An isoleucine on a helix, flanked by a glutamate and a tyrosine, offered a hydrophobic foothold on the target, a DUF1801 domain-containing protein from Persicobacter. The binder was an antibody Fv. All structures and binding outcomes here were computed, not measured.

Target sequence: MGSVHVDHWIAQRPAPQRQMFEELRYLIKSQSSDISEKISWSIPFFYFNGPLCYLKPDAEGGIAVSFMKGYLMDQTEFPLLEQQGRKQVRSILLQSVEEIASSNLEIYLQVAMSINAEK

Starting binder: VH: EVQLVESGGGLVQPGGSLRLSCAASGYTSKYDTINWVRQAPGKGLEWVGWIMPFSGHATYAADFKRRFTFSLDTSKSTAYLQMNSLRAEDTAVYYCAKTDFPPRRGENPFDVWGQGTLVTVSS VL: DIQLTQSPSSLSASVGDRVTITCSASQDIYNVLNWYQQKPGKAPKVLIYFADRLQSGVPSRFSGSGSGTDFTLTISSLQPEDFATYYCQQSYRKPYTFGQGTKVEIK

In silico complex, binder last:
Amino acid sequence: MGSVHVDHWIAQRPAPQRQMFEELRYLIKSQSSDISEKISWSIPFFYFNGPLCYLKPDAEGGIAVSFMKGYLMDQTEFPLLEQQGRKQVRSILLQSVEEIASSNLEIYLQVAMSINAEK
Amino acid sequence: EVQLVESGGGLVQPGGSLRLSCAASGYTSKYDTINWVRQAPGKGLEWVGWIMPFSGHATYAADFKRRFTFSLDTSKSTAYLQMNSLRAEDTAVYYCAKTDFPPRRGENPFDVWGQGTLVTVSS
Amino acid sequence: DIQLTQSPSSLSASVGDRVTITCSASQDIYNVLNWYQQKPGKAPKVLIYFADRLQSGVPSRFSGSGSGTDFTLTISSLQPEDFATYYCQQSYRKPYTFGQGTKVEIK
């Protein structure tokens, strides 16, 4: 498990983003005790029966929650997902802790986890 | 219009079991969640847990997770609450309630409730 | 678990009165708080969601305010149909929790 590395990585974030990363990490890990985490490509990755999602800071101080199999989640039904020119990955762009708390991200996570569990 | 109807309540002895049903009609999104909430006579509301019908994934409040199990029959648009090892303090009206998906920001309350079914646990 | 404490537990008021009910959370829940109305023998009905947003079909005399740990439901001019029990509920963290309720009675 890479939890110590994720701890250190988050501690290095600018103060406004740090709280957002901690909230997102908590929310993701709370979906299942089987979720693991590590730093990959210099950002936090989360796994549940394979790669699930990763957290990427953006230049404007927000965070993208990026679903590895997001293309399997219909954007008509999951309207916060944005493609941003990618074939498979879909992201939810969040600018504040309030946006995280109001996003219903746990539904997006549960659907993504269900997709992984089908294999 | 979405409607939820609970059934299966009744009188049961301590240690007994009972299965409640929550039948949904007019249900339009497979990603809505079904929540179970109970209310002891003259008391406040208590969240029991929720299930997502699409995946069958469920979360329970800690006090219930060993004795209560959620399940689904998607062909009948019905969620079930299996209650085991019932105690006197489980006496309550049991509601099912749903939240909408896709979520809007600042949502989602339990926007549709059934009328409840009474469970009485008494010797 | 997040505890929600409502105040007062009950109140008596007259038609036309301004009624204020408070809900205090044991930790920061941002604005992820809902208000419900329940009449005897009936299921709860949502009034306010996300602290201050009025549910469709709910009269504008109901309003909500607050964020963080302290929240308020206000009824600007109490009507006969508003005599009921009111509950706050947080959906920020599982398990979701309710306040203990505030009974609004006719004076």

Numbering is sequential along each chain. Binder residues are marked heavy or light, and unmarked residues belong to the target.

At the start, heavy W50 and heavy F101 lay against that isoleucine, I107, while heavy Y31 covered E77, F78 and V111. Light R93 and light K94 formed salt bridges with E23 and E106, respectively. Each design was made from the best one so far, called the template.

## Design 1: heavy Y31L, light R93Q

With heavy Y31L and light R93Q, predicted binding went down sharply. In CDR-H1, heavy Y31 had hydrogen-bonded to E77 and rested against F78 and V111. In CDR-L3, light R93 had paired with E23 and leaned on Y26. Leucine lacks the ring and hydroxyl, and glutamine lacks the charge, so either swap could have hurt. The variant could not be placed reliably, leaving its contacts unknown.

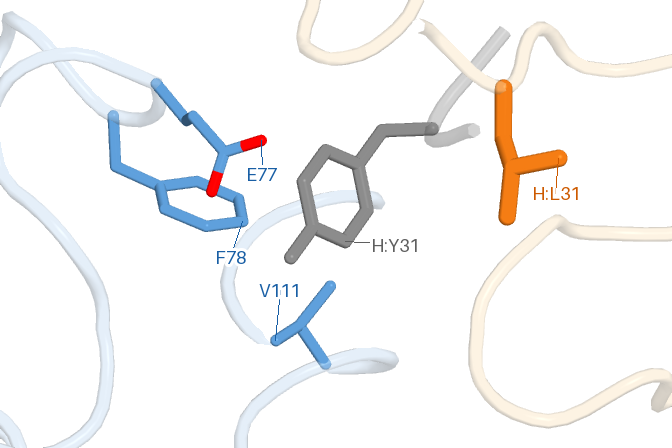
Heavy Y31L, laid onto the earlier pose near E77, F78 and V111, with the old side chain gray, the new one orange and target residues blue. Here and below, any dashes link polar atoms that lie close in one sampled model; some don't hold up in repeat predictions, and the text doesn't count them.

## Design 2: heavy G106N, light R93L, light Y96W

The modelled complex bearing heavy G106N, light R93L and light Y96W was likely far looser than the template's. Heavy N106 in CDR-H3 made fuller contact with S102 than glycine had. Light L93 kept Y26 but lost the E23 salt bridge, and light W96 lost a glancing contact with E106. Giving up the charge pair may have outweighed new CDR-H3 backbone hydrogen bonds to N104 and Y108.

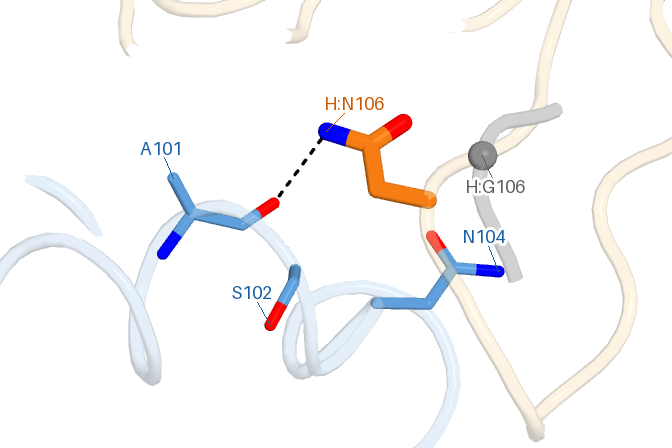
Heavy G106N near A101, S102 and N104, with the old binder laid onto the new pose.

## Design 3: heavy Y31M, heavy F101Y

After heavy Y31M and heavy F101Y, the complex was expected to form about as readily, and the template stayed. Heavy M31 retained F78 and V111 but let go of E77. Heavy Y101 in CDR-H3 gained a hydrogen bond to the E77 backbone while losing Y108. One swap may have compensated for the other.

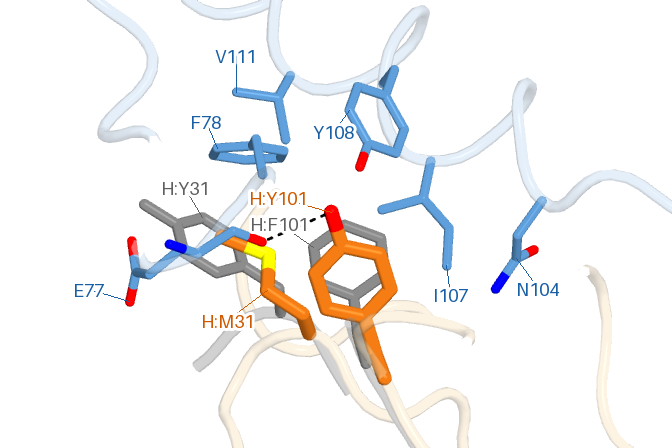
Heavy F101Y and heavy Y31M with E77, F78, N104, I107, Y108 and V111.

## Design 4: heavy P109L, light Y92K

Engineered into the template, heavy P109L and light Y92K tightened predicted binding, and both were carried forward. Heavy position 109 in CDR-H3 had no lasting target contact before or after. Light K92 only grazed E23, to which the tyrosine had hydrogen-bonded, and light Y30 took over that bond. Heavy E107 reached S102, while heavy Y31 lost its bond to E77. These contacts did not clearly explain the gain.

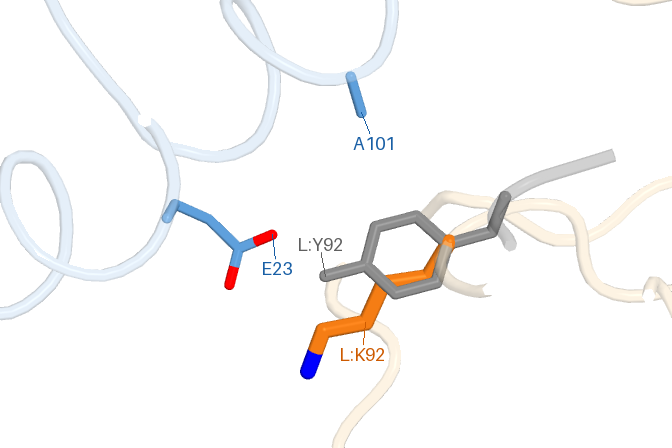
Light Y92K beside E23 and A101.

## Design 5: heavy D100P, heavy P103L, light N31H

The combination of heavy D100P, heavy P103L and light N31H was worth a look, because it improved computed binding. It became the template.

In CDR-H3, heavy P103 had only brushed N104, whereas leucine nestled against N104, I107 and Y108, with a backbone hydrogen bond to Y108. In CDR-L1, light H31 added side-chain and backbone hydrogen bonds to an existing contact with E98. Heavy P100 gave up a faint contact with N104 but may have stiffened the loop. Better hydrophobic coverage and the new bonds plausibly helped, though no swap was isolated.

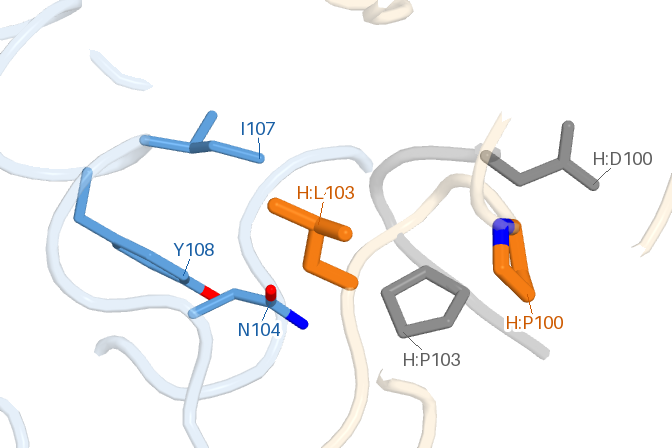
Heavy P103L and heavy D100P near N104, I107 and Y108, with the old binder laid onto the new pose.

## Design 6: heavy T33L, light S91D

For heavy T33L with light S91D, the predicted result was a loss of binding. Heavy position 33 in CDR-H1 still met I107, but heavy W50 no longer did, suggesting that the larger leucine crowded it out. Light D91 lost the serine's marginal contact with A101.

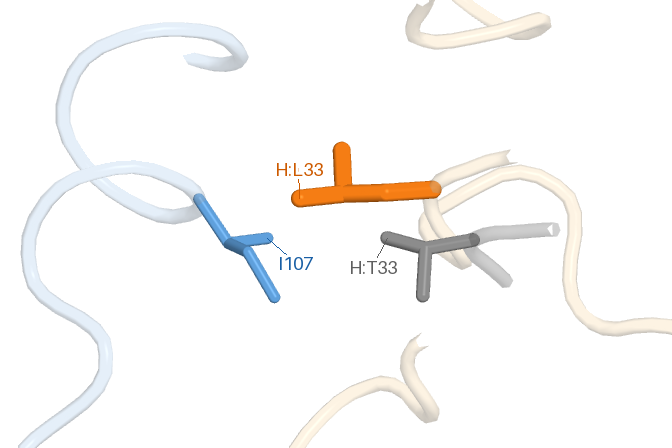
Heavy T33L beside I107.

## Design 7: heavy S29D, heavy L103V

With heavy S29D and heavy L103V, modelled binding went down. Heavy V103 merely skimmed P79, abandoning the leucine's contacts with N104, I107 and Y108, perhaps because valine was too short. Heavy D29 in CDR-H1 lost a slight contact with E77, whose like charge may have repelled it.

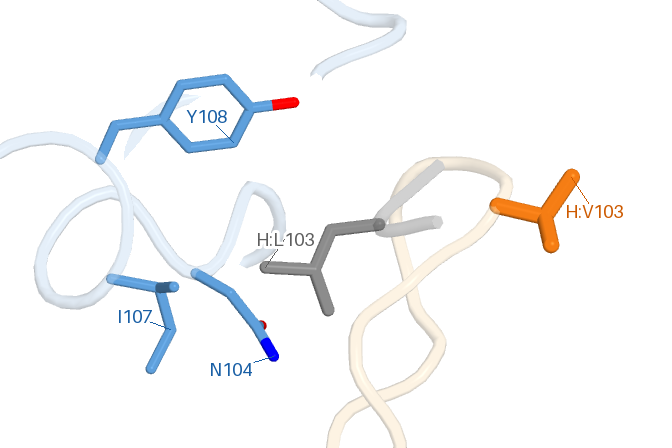
Heavy L103V with N104, I107 and Y108.

## Design 8: heavy T33L, heavy N108P

The complex bearing heavy T33L and heavy N108P was predicted to be far looser than the template's. Heavy N108 in CDR-H3 had touched S102 and hydrogen-bonded to N104. Proline did neither and may have bent the loop, since heavy L103 also lost I107 and its bond to Y108. As in design 6, heavy L33 met I107 while heavy W50 lost it.

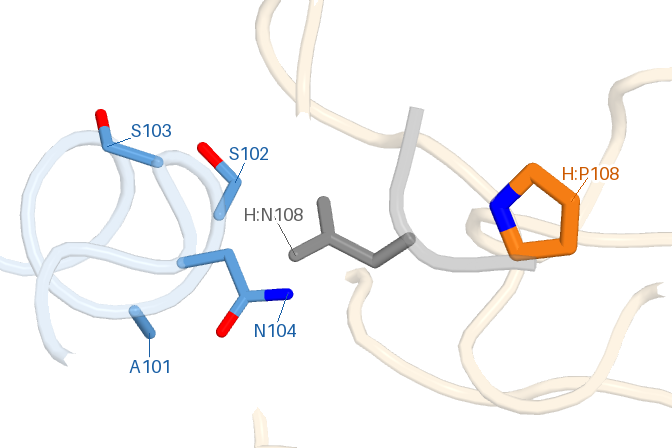
Heavy N108P near A101, S102, S103 and N104.

## Design 9: heavy H57N, light H31F

Once the binder underwent heavy H57N and light H31F, the complex was expected to form much less readily. In CDR-H2, heavy N57 traded the histidine's hydrogen bond with E106 for one with Q110. Light F31 still lay against E98 but lost both hydrogen bonds. A nonpolar ring was probably a poor partner for that carboxylate.

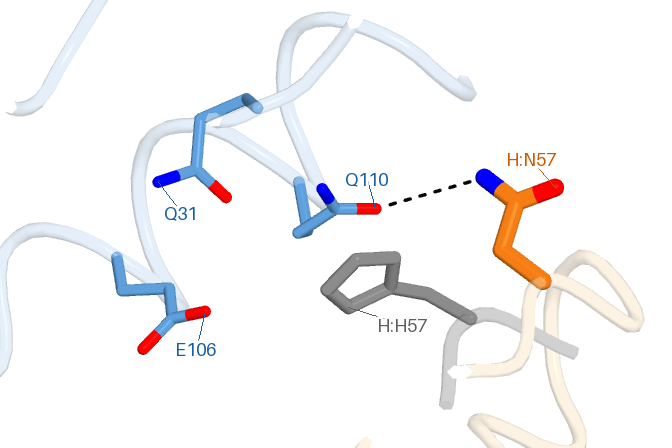
Heavy H57N with Q31, E106 and Q110.

## Design 10: heavy H57N, heavy L103P, light H31N

Built into the template, heavy H57N, heavy L103P and light H31N loosened predicted binding. Two swaps restored starting residues: heavy P103 withdrew from N104, I107 and Y108, and light N31 scarcely reached E98. Heavy N57 again bonded to Q110 instead of E106. The loss fitted a role for the contacts gained in design 5, though the third swap clouded the comparison.

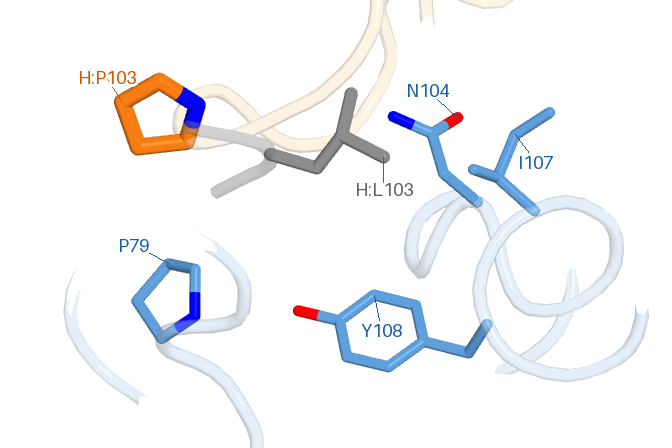
Heavy L103P near P79, N104, I107 and Y108.

## Design 11: heavy M52L, light Y30L

The pairing of heavy M52L and light Y30L was worth a look, because it impaired computed binding. Heavy L52 in CDR-H2 kept the methionine's contact with Q110. Light L30 in CDR-L1 held V97 and E98 but not A101, suggesting that the tyrosine ring spanned this helix better. Heavy N108 also slipped off S102.

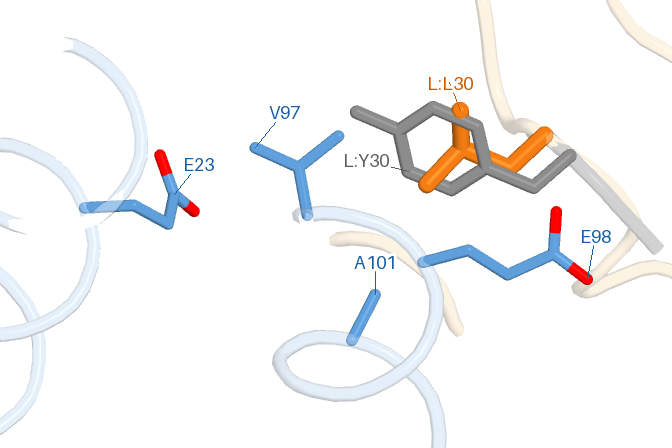
Light Y30L with E23, V97, E98 and A101.

## Design 12: heavy P53T, heavy T99V, light S91D

For heavy P53T, heavy T99V and light S91D, predicted binding came out roughly level with the template, which was retained. Neither heavy position engaged the target before or after, and light position 91 stayed at the fringe of A101. Heavy L103 lost its bond to Y108, so that bond alone seemed dispensable. Tolerance of light D91 here pointed tentatively to heavy T33L as the liability in design 6.

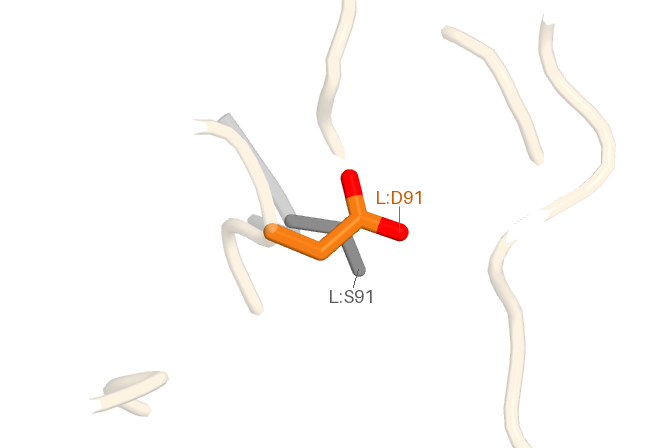
Light S91D, with no target residue near enough to be drawn.

## Design 13: heavy F54L, heavy N108D

With heavy F54L and heavy N108D, predicted binding fell. Heavy L54 in CDR-H2 kept S114 but lost the ring's contact with V111. Heavy D108 lost S102 and the hydrogen bond to N104, possibly because an aspartate side chain cannot donate one as asparagine can. Either swap could have been responsible.

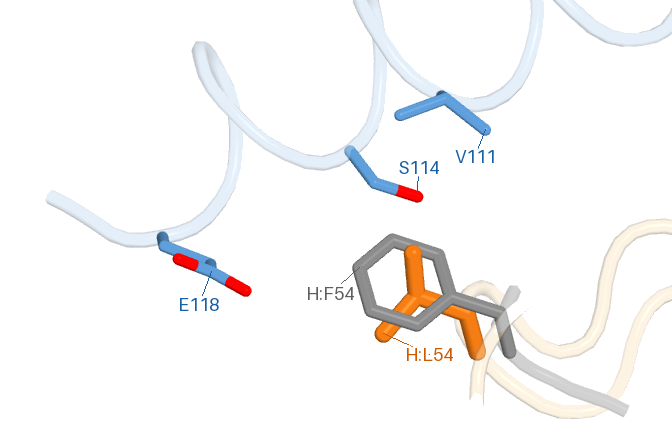
Heavy F54L near V111, S114 and E118.

## Design 14: heavy Y31F, light Y30E

The modelled complex carrying heavy Y31F and light Y30E was likely much looser than the template's. Heavy F31 preserved contact with E77, F78 and V111. Light E30 lost V97 and A101 and touched only E98, setting acid against acid. That made the light swap the likelier cause, although it was not tested alone.

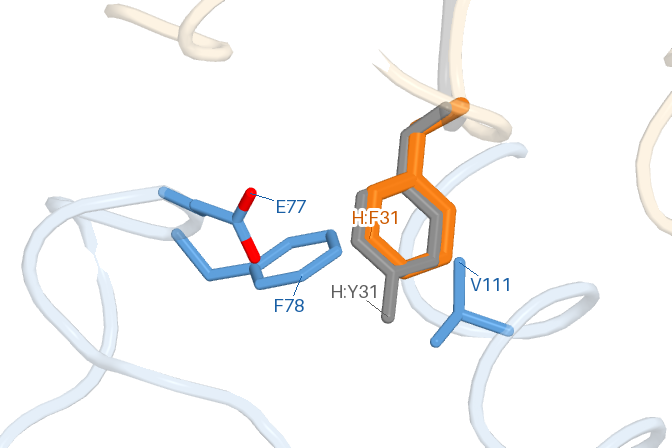
Heavy Y31F with E77, F78 and V111.

## Design 15: heavy L103D, heavy R104V, light H31K

After heavy L103D, heavy R104V and light H31K, the complex was expected to form far less readily. Heavy D103 left N104, I107 and Y108, consistent with the cost of burying a charge on a largely hydrophobic patch. Heavy V104 lost the arginine's faint contacts with P79, S102 and N104. Despite its complementary charge, light K31 only grazed E98 and made neither of the histidine's hydrogen bonds.

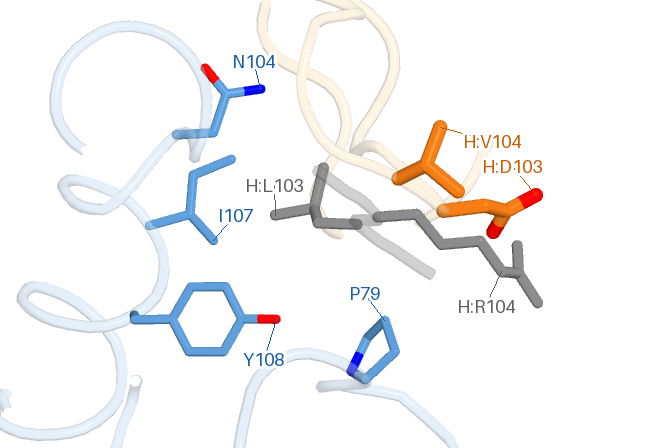
Heavy L103D and heavy R104V near P79, N104, I107 and Y108.

## What the predictions favored

Design 5 was the best overall, with a confidently modelled interface and far better predicted binding than the start. It carried heavy D100P, heavy P103L, heavy P109L, light N31H and light Y92K.

Final binder: VH: EVQLVESGGGLVQPGGSLRLSCAASGYTSKYDTINWVRQAPGKGLEWVGWIMPFSGHATYAADFKRRFTFSLDTSKSTAYLQMNSLRAEDTAVYYCAKTPFPLRRGENLFDVWGQGTLVTVSS VL: DIQLTQSPSSLSASVGDRVTITCSASQDIYHVLNWYQQKPGKAPKVLIYFADRLQSGVPSRFSGSGSGTDFTLTISSLQPEDFATYYCQQSKRKPYTFGQGTKVEIK

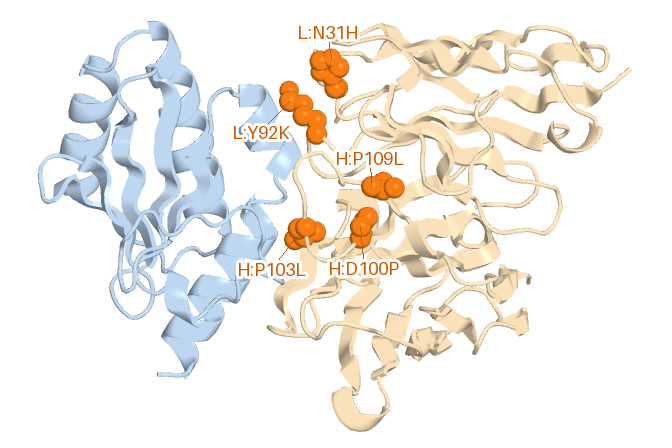
The final complex, with the target pale blue, the binder pale orange and side chains that differ from the start as orange spheres.

Because swaps always came in groups, individual preferences remained inferences. The predictions favored hydrophobic coverage of F78, I107, Y108 and V111. That meant leucine at heavy 103, large side chains at heavy 31, aromatic rings at heavy 54 and heavy 101, and a small threonine at heavy 33 leaving room for heavy W50. Tyrosine at light 30 suited the neighboring V97 and A101.

Around this core they favored polar partners: light H31 for E98, heavy N108 for N104, and heavy H57 and light K94 for E106. Heavy R105 paired with E99, though neither it nor light K94 was varied. They disfavored short or acidic residues at heavy 103, proline or aspartate at heavy 108, an acid facing E98, and replacements at light 31 that surrendered its hydrogen bonds.